# Mutating an antibody Fv against a YdeI/OmpD-associated protein

The target was the bacterial protein Bacteriocin-protection, YdeI or OmpD-Associated: MPADLAGALALDPATAELWRGLTPLGRNEFVCWVEDAKKPETRQRRIRRTEEEMHEGKRRPCCWPGCKHRERTGR

The starting Fv, with its heavy chain (HC) and light chain (LC) each numbered sequentially, was: VH: QVQLQESGGGLVNLGGSMTLSCVASGFTFNYARMSWVRQTPEKTLELVAAIRASGRDKYYPDTLKGRVTISRDNAKKTLYLQMSSLNFEDTALYYCARRDYGRPPGFYWGQGTTVTVSS VL: DIELTQSPPSLPVSLGDQVSISCRSSQSLEDDYGDLDLHWYLQKPGQSPKLVIYKASNRASGVPDRFSGSGSGTDFTLKISRVAAEDLGLYFCSQAMHEPTTFGSGTKLEIK

Structure prediction before any mutation:
Amino acid sequence: MPADLAGALALDPATAELWRGLTPLGRNEFVCWVEDAKKPETRQRRIRRTEEEMHEGKRRPCCWPGCKHRERTGR
Amino acid sequence: QVQLQESGGGLVNLGGSMTLSCVASGFTFNYARMSWVRQTPEKTLELVAAIRASGRDKYYPDTLKGRVTISRDNAKKTLYLQMSSLNFEDTALYYCARRDYGRPPGFYWGQGTTVTVSS
Amino acid sequence: DIELTQSPPSLPVSLGDQVSISCRSSQSLEDDYGDLDLHWYLQKPGQSPKLVIYKASNRASGVPDRFSGSGSGTDFTLKISRVAAEDLGLYFCSQAMHEPTTFGSGTKLEIK
Repeated sequence: MPADLAGALALDPATAELWRGLTPLGRNEFVCWVEDAKKPETRQRRIRRTEEEMHEGKRRPCCWPGCKHRERTGR
Repeated sequence: QVQLQESGGGLVNLGGSMTLSCVASGFTFNYARMSWVRQTPEKTLELVAAIRASGRDKYYPDTLKGRVTISRDNAKKTLYLQMSSLNFEDTALYYCARRDYGRPPGFYWGQGTTVTVSS
Repeated sequence: DIELTQSPPSLPVSLGDQVSISCRSSQSLEDDYGDLDLHWYLQKPGQSPKLVIYKASNRASGVPDRFSGSGSGTDFTLKISRVAAEDLGLYFCSQAMHEPTTFGSGTKLEIK
């Protein structure tokens, strides 16, 4: 768990509750997504988007192909 | 209960500008992704703009880019739409909408405010 | 943009009829979890649209069980068994999986 993501999630109890409600795999995908950012401004944008997307009902980062743990679907 | 109240519509001249407002209550506005959707006289629905909770991520259809601006004031729980260079195709009923696929699920619509573009 | 082709455009009925409304998407609306991101709204005369079915097959709160939805990938159907007067109006399908959110052209359910 990166410290900057953890700090952002802890600032708001409703956001922290959503994070705790994810599966371990869902949390790992968001962590991978944030850590995959090359530039600091991209990393900060992904941290903000993690919070926004959870409040929109997403359980993993939308449309991101990069995490090795993502299950292959038969589609 | 979710309430969305639009205002600011009316008659506007071809090429003119206007700003629509939407006051929200009954949900945590600061978490919500918000949209403006319009319904034409032919009853067609189309997205005009969308904005994420922080106000930093916005979406516009290509045909509207450059002449519409969505914004929000989270302290006042208010959503805005600025439109300029209005043409006859912009005549429509404009809805403020909360797009939410979480809990509770639903796309909640206000009552709408009518914009009529005349020459 | 995702095109949603809705049919028929008008559906005249008698009360008590069973009806079906079709919505076809230009691209798959199945997400990575197998959920179908296709939603149905009813707009009664003089009212704003209200959600009837979400994620293809789930009834919204307060929607009677005579409403059902089904579909896969690109082809979706809303069915109403025993149409009641309160079911009349304009039905839209909608997707939000791909930006921008798009809507079907509408199906007007009305008395013969």

All structures and binding outcomes here were predicted by computer, not measured.

## HC R52E, D57L and LC D31N

The first candidate, HC R52E and D57L with LC D31N, was far less likely to bind, by the model. HC Arg52 and Asp57 had formed salt bridges with target Glu56 and Arg48, respectively. Losing both, and putting an acid near Glu56, may explain why no reliable complex emerged.

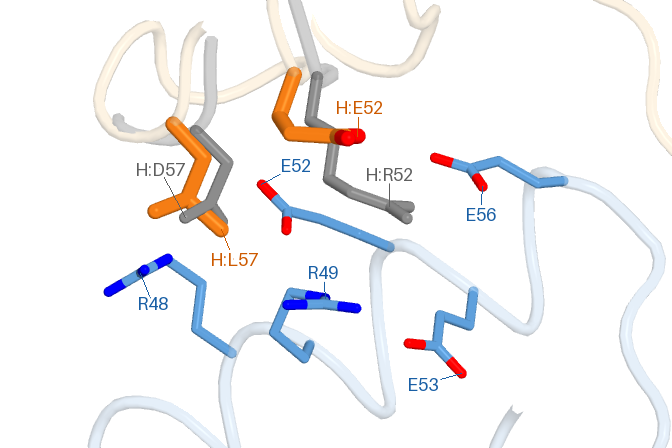
HC R52E and D57L are overlaid on the earlier pose near target Arg48 and Glu56, with old side chains gray, new ones orange and target residues blue. The close-ups each come from a single predicted structure, whose polar contacts are dashed; a bond that most other predictions lack is treated as absent in the text.

## HC R33Y, A53P and D100I

Made on the starting design, HC R33Y, A53P and D100I gave far lower predicted affinity. HC Arg33 had rested against target Glu56, while the other two positions had little contact. The binding mode became uncertain, perhaps because a useful charge vanished or proline strained CDR-H2.

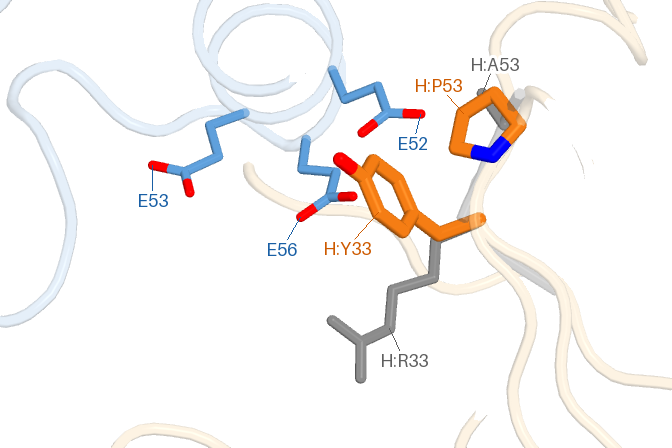
HC R33Y and A53P are overlaid on the earlier pose beside target Glu52, Glu53 and Glu56.

## LC Y33K and A96S

LC Y33K and A96S raised predicted affinity, making this the best design so far. In CDR-L1, Tyr33 had lain against target Arg59 and Arg60, whereas lysine touched only Arg60. LC position 96 had no lasting contact before or after, so the contacts left the gain unexplained.

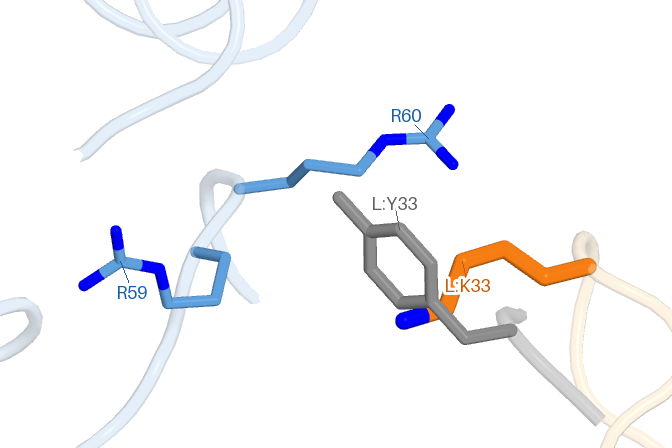
LC Y33K appears with target Arg59 and Arg60.

## HC R56K and LC D32E

Adding HC R56K and LC D32E made binding far less likely, by the model. HC Arg56 had pressed against the like-charged target Arg48, and LC Asp32 had paired with target Arg70. Both mutations preserved charge, yet the Fv could not be placed confidently, suggesting that side-chain shape mattered too.

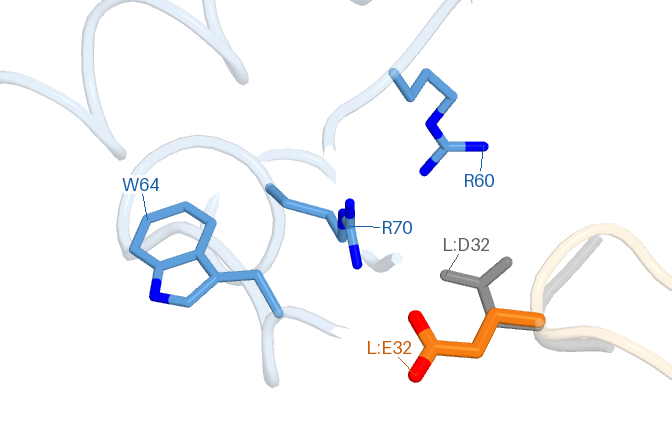
LC D32E is overlaid on the earlier pose near target Arg60, Trp64 and Arg70.

## HC S54F, R56G and Y101R

Predicted affinity fell sharply with HC S54F, R56G and Y101R. HC Ser54 had hydrogen-bonded to target Glu52, while HC Tyr101 had leaned on target Glu56 and Lys58. No dependable pose remained, possibly because phenylalanine lacked serine's hydroxyl, glycine gave up packing on target Arg48, or arginine repelled Lys58.

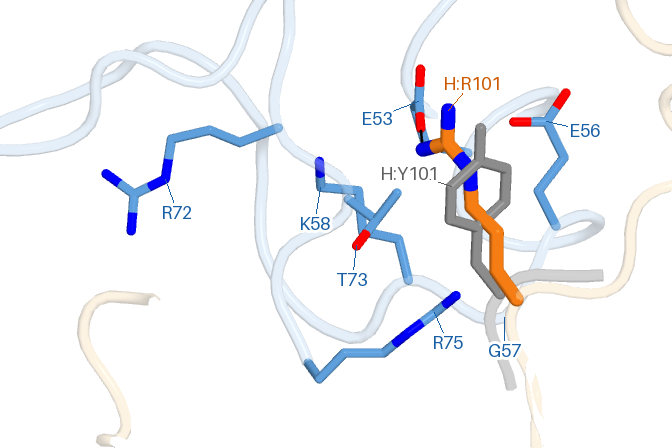
HC Y101R is shown with target residues including Glu56, Gly57 and Lys58.

## HC Y31P, G102L and LC D32S

With HC Y31P, HC G102L and LC D32S, the model found binding far less likely. HC Tyr31 had hydrogen-bonded to target Asp12, which proline's side chain could not do, and serine could not replace the LC Asp32 salt bridge. Without a trustworthy complex, the cause stayed open.

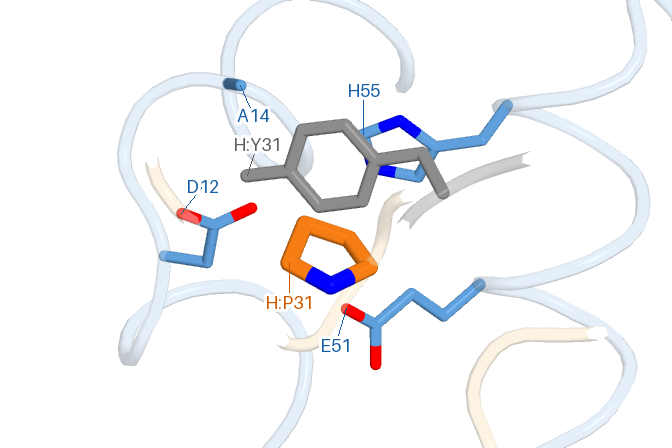
HC Y31P appears with target Asp12, Ala14, Glu51 and His55.

## HC Y31R, R56Y, D100S and G102F

With HC Y31R, R56Y, D100S and G102F, the model found binding far more likely, and this became the best design so far. In CDR-H1, Arg31 kept tyrosine's packing on target His55 and replaced its hydrogen bond with salt bridges to target Asp12 and Glu51. HC Tyr56 lay against target Arg48 without the former like-charge pairing.

In CDR-H3, Gly102 had only grazed the target, but phenylalanine's ring reached target Leu18, His55, Glu56 and Gly57. HC Ser100 stayed peripheral. Nearby, HC Arg33 gained a salt bridge to target Glu56, and HC Tyr101 settled against target Gly57. Better charge matching and fuller packing probably both helped, though no mutation was tested alone.

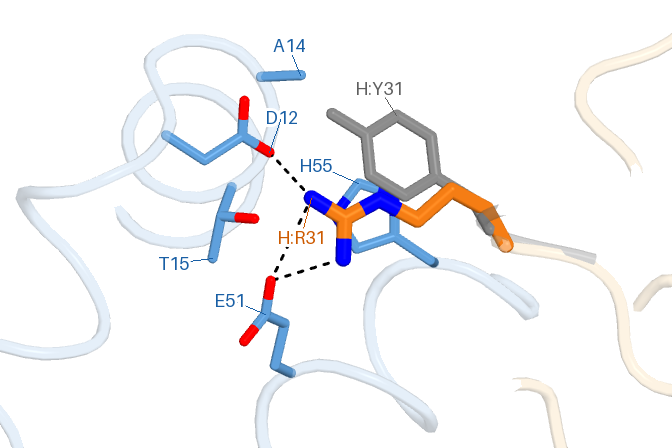
HC Y31R is shown with target Asp12, Thr15, Glu51 and His55.

## LC D31I, D35E and P100L

LC D31I, D35E and P100L brought higher predicted affinity and joined the best design so far. None of the old residues had held a consistent contact, and of the new ones only LC Ile31 brushed the target, at Cys63. The benefit may have been indirect, perhaps through loop shape.

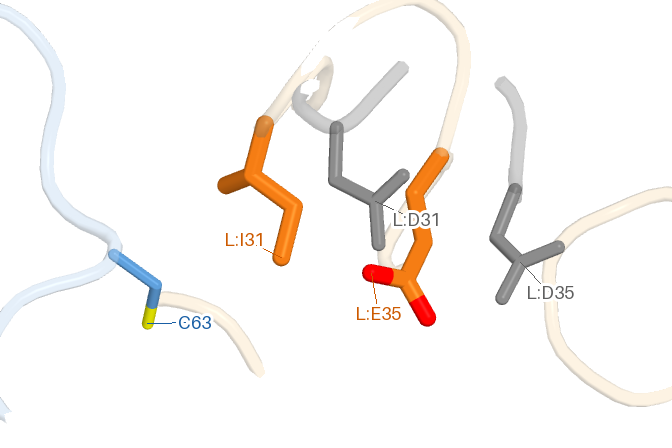
LC D31I and D35E appear with target Cys63.

## HC R31L, R33E, Y56E and Y101F

The candidate carrying HC R31L, R33E, Y56E and Y101F had far lower predicted affinity. Its placement was unresolved, plausibly because it lost the arginines that paired with target Asp12, Glu51 and Glu56. It also gave up the ring against target Arg48 and the hydroxyl of HC Tyr101.

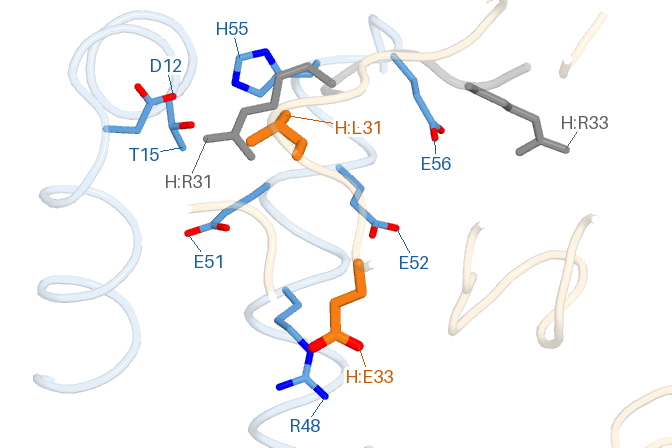
HC R31L and R33E are shown with target Asp12, Glu51 and Glu56.

## HC R31Y and D57Y

HC R31Y and D57Y left the Fv far less likely to bind, by the model, with no convincing pose. The reversion removed salt bridges to target Asp12 and Glu51. However, earlier designs had tolerated HC Tyr31, so the added bulk at HC position 57, near target Glu52, may also have hurt.

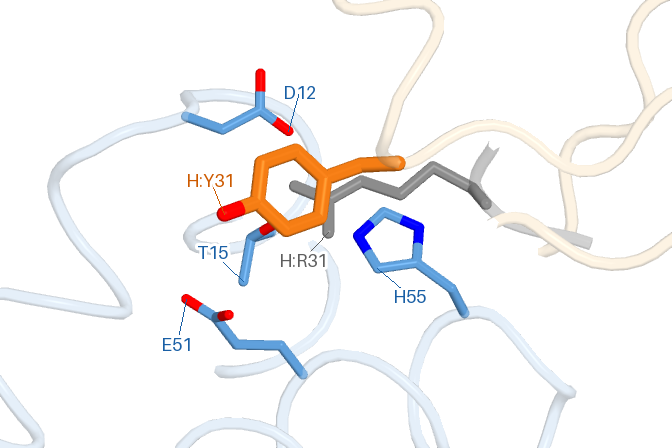
HC R31Y appears with target Asp12, Thr15, Glu51 and His55.

## HC Y56S and Y59G

After HC Y56S and Y59G, predicted affinity dropped steeply. HC Tyr56 had rested on target Arg48, while HC Tyr59 had only skimmed target Arg49. The model could not settle on a complex, perhaps because serine offered less surface and glycine loosened CDR-H2.

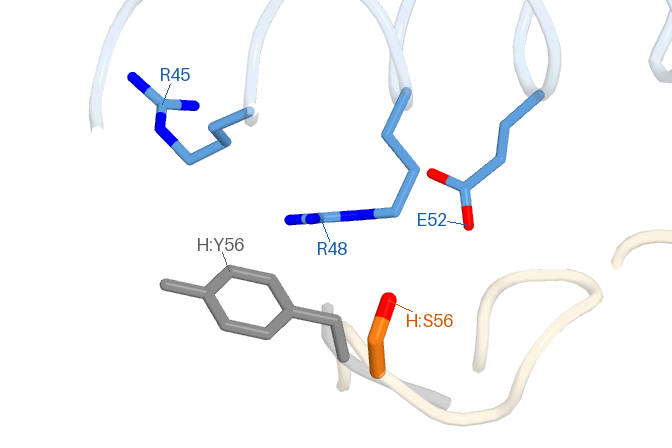
HC Y56S is overlaid on the earlier pose near target Arg45, Arg48 and Glu52.

## HC Y59F, F102A and LC H98N

Combining HC Y59F and F102A with LC H98N lowered predicted affinity. HC Ala102 no longer reached target Leu18 or His55, LC Asn98 lost histidine's contact with target Trp64, and HC Phe59 lost a faint touch on target Arg49. Reduced packing was the likely cost.

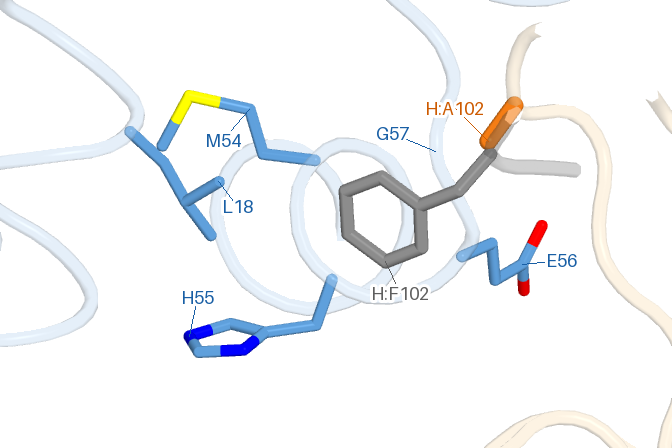
HC F102A is shown with target Leu18, His55, Glu56 and Gly57.

## HC R31G, Y59R and F102Y

By the model, HC R31G, Y59R and F102Y made binding far less likely. Glycine erased the HC Arg31 salt bridges, arginine may have repelled target Arg49, and tyrosine's hydroxyl may have suited target Leu18 poorly. No reliable structure was available to distinguish these explanations.

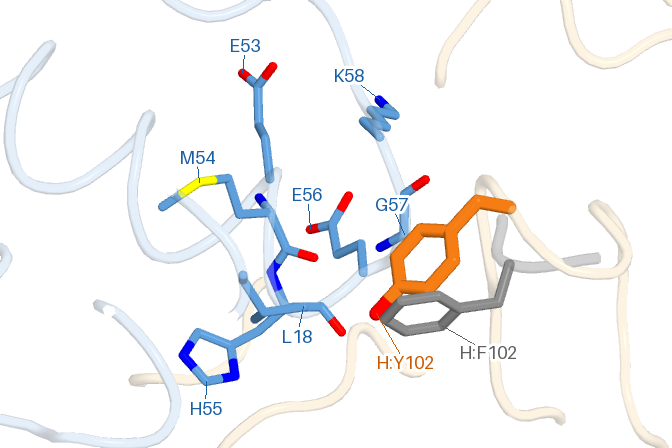
HC F102Y is overlaid on the earlier pose beside target Leu18, His55, Glu56 and Gly57.

## LC I31W, D37I and H98I

LC I31W, D37I and H98I produced much lower predicted affinity. LC Trp31 leaned on target Cys62 where isoleucine had brushed Cys63, LC Ile37 stayed out of contact, and LC Ile98 lost target Trp64. Elsewhere, LC Glu99 lost its salt bridge to target Lys58, HC Arg31 its hydrogen bond to target Thr15, and HC Phe102 its packing on target His55, suggesting a wider shift.

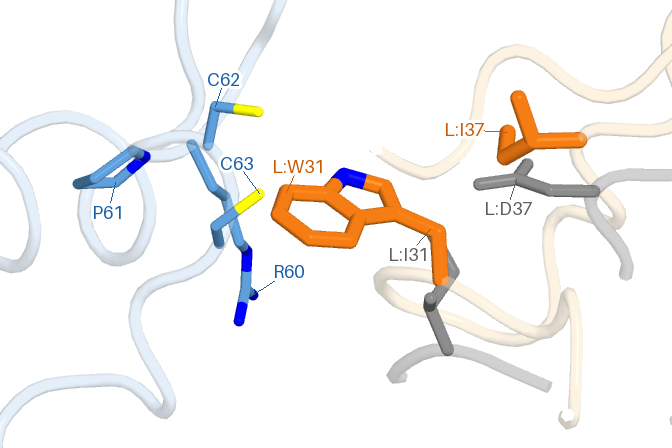
LC I31W and D37I appear with target Arg60, Pro61, Cys62 and Cys63.

## HC R33S and LC D32I

The Fv with HC R33S and LC D32I was less likely to bind, by the model. The new residues still touched target Glu56 and Arg60, respectively, but without salt bridges, suggesting that contact alone could not replace charge pairing. LC Glu99 also switched partners from target Lys58 to Arg49.

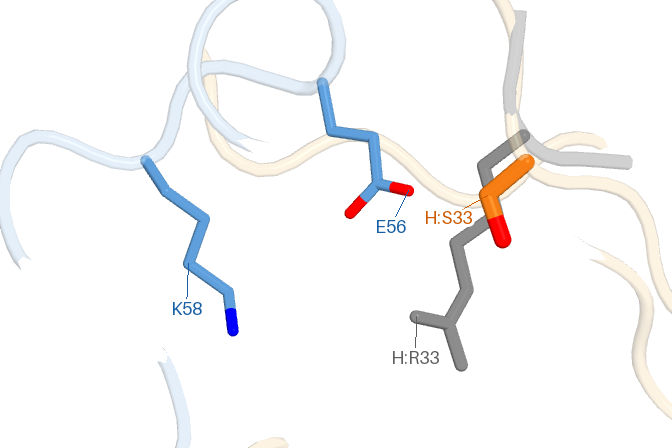
HC R33S is shown with target Glu56 and Lys58.

## HC Y101V and LC I31D

Predicted affinity was far lower with HC Y101V and LC I31D. HC Val101 still touched target Glu56 but lost the backbone hydrogen bond to it, along with packing on target Gly57 and Lys58. HC Arg52 moved its salt bridge from target Glu56 to Glu52. LC Asp31 made no lasting contact and had been tolerated earlier, so the missing tyrosine seemed the likelier cause.

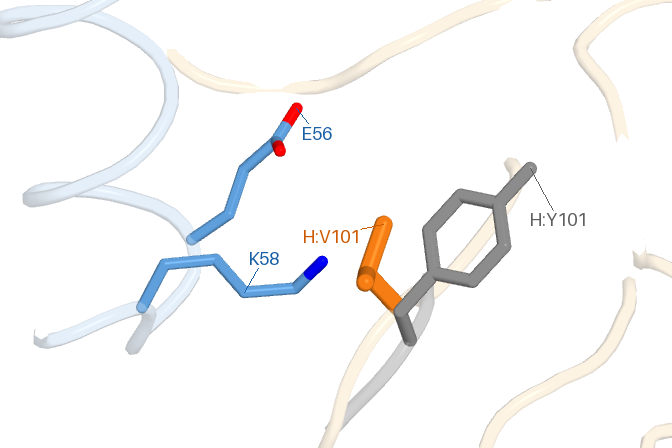
HC Y101V appears beside target Glu56 and Lys58, with the old binder overlaid on the new pose.

## The resulting design

The overall best design carried HC Y31R, R56Y, D100S and G102F, plus LC D31I, Y33K, D35E, A96S and P100L. Its interface was confidently modelled, and its predicted affinity was far higher than at the start.

Its sequence was: VH: QVQLQESGGGLVNLGGSMTLSCVASGFTFNRARMSWVRQTPEKTLELVAAIRASGYDKYYPDTLKGRVTISRDNAKKTLYLQMSSLNFEDTALYYCARRSYFRPPGFYWGQGTTVTVSS VL: DIELTQSPPSLPVSLGDQVSISCRSSQSLEIDKGELDLHWYLQKPGQSPKLVIYKASNRASGVPDRFSGSGSGTDFTLKISRVAAEDLGLYFCSQSMHELTTFGSGTKLEIK

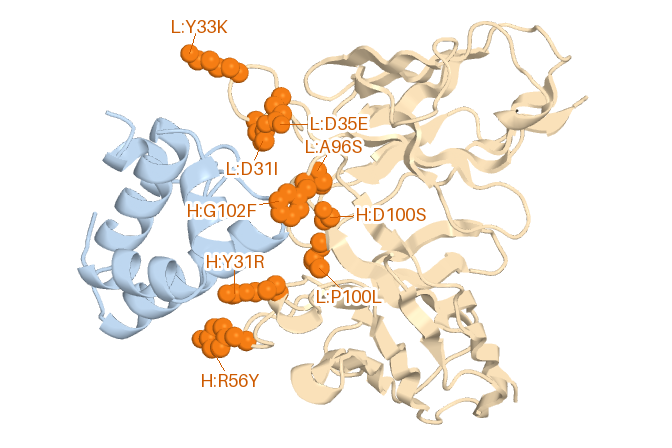
The final complex shows the target in pale blue, the binder in pale orange and mutated side chains as orange spheres.

## What this target wants from a binder

The predictions favored matched charges: HC Arg31 for target Asp12 and Glu51, HC Arg33 and Arg52 around target Glu56, and LC Asp32 and Glu99 for target Arg60 and Lys58. The small, polar HC Ser54 supplied hydrogen bonding to target Glu52.

They also favored rings for packing: HC Tyr56 on target Arg48, HC Tyr101 along target Glu56 to Lys58, and HC Phe102 against target Leu18 and His55. LC His98 and its neighbor Met97 lay against target Trp64.

They argued against removing those charges, shrinking those rings or assuming that conservative swaps were safe. Because mutations always came in groups, the overall pattern was better supported than any single residue.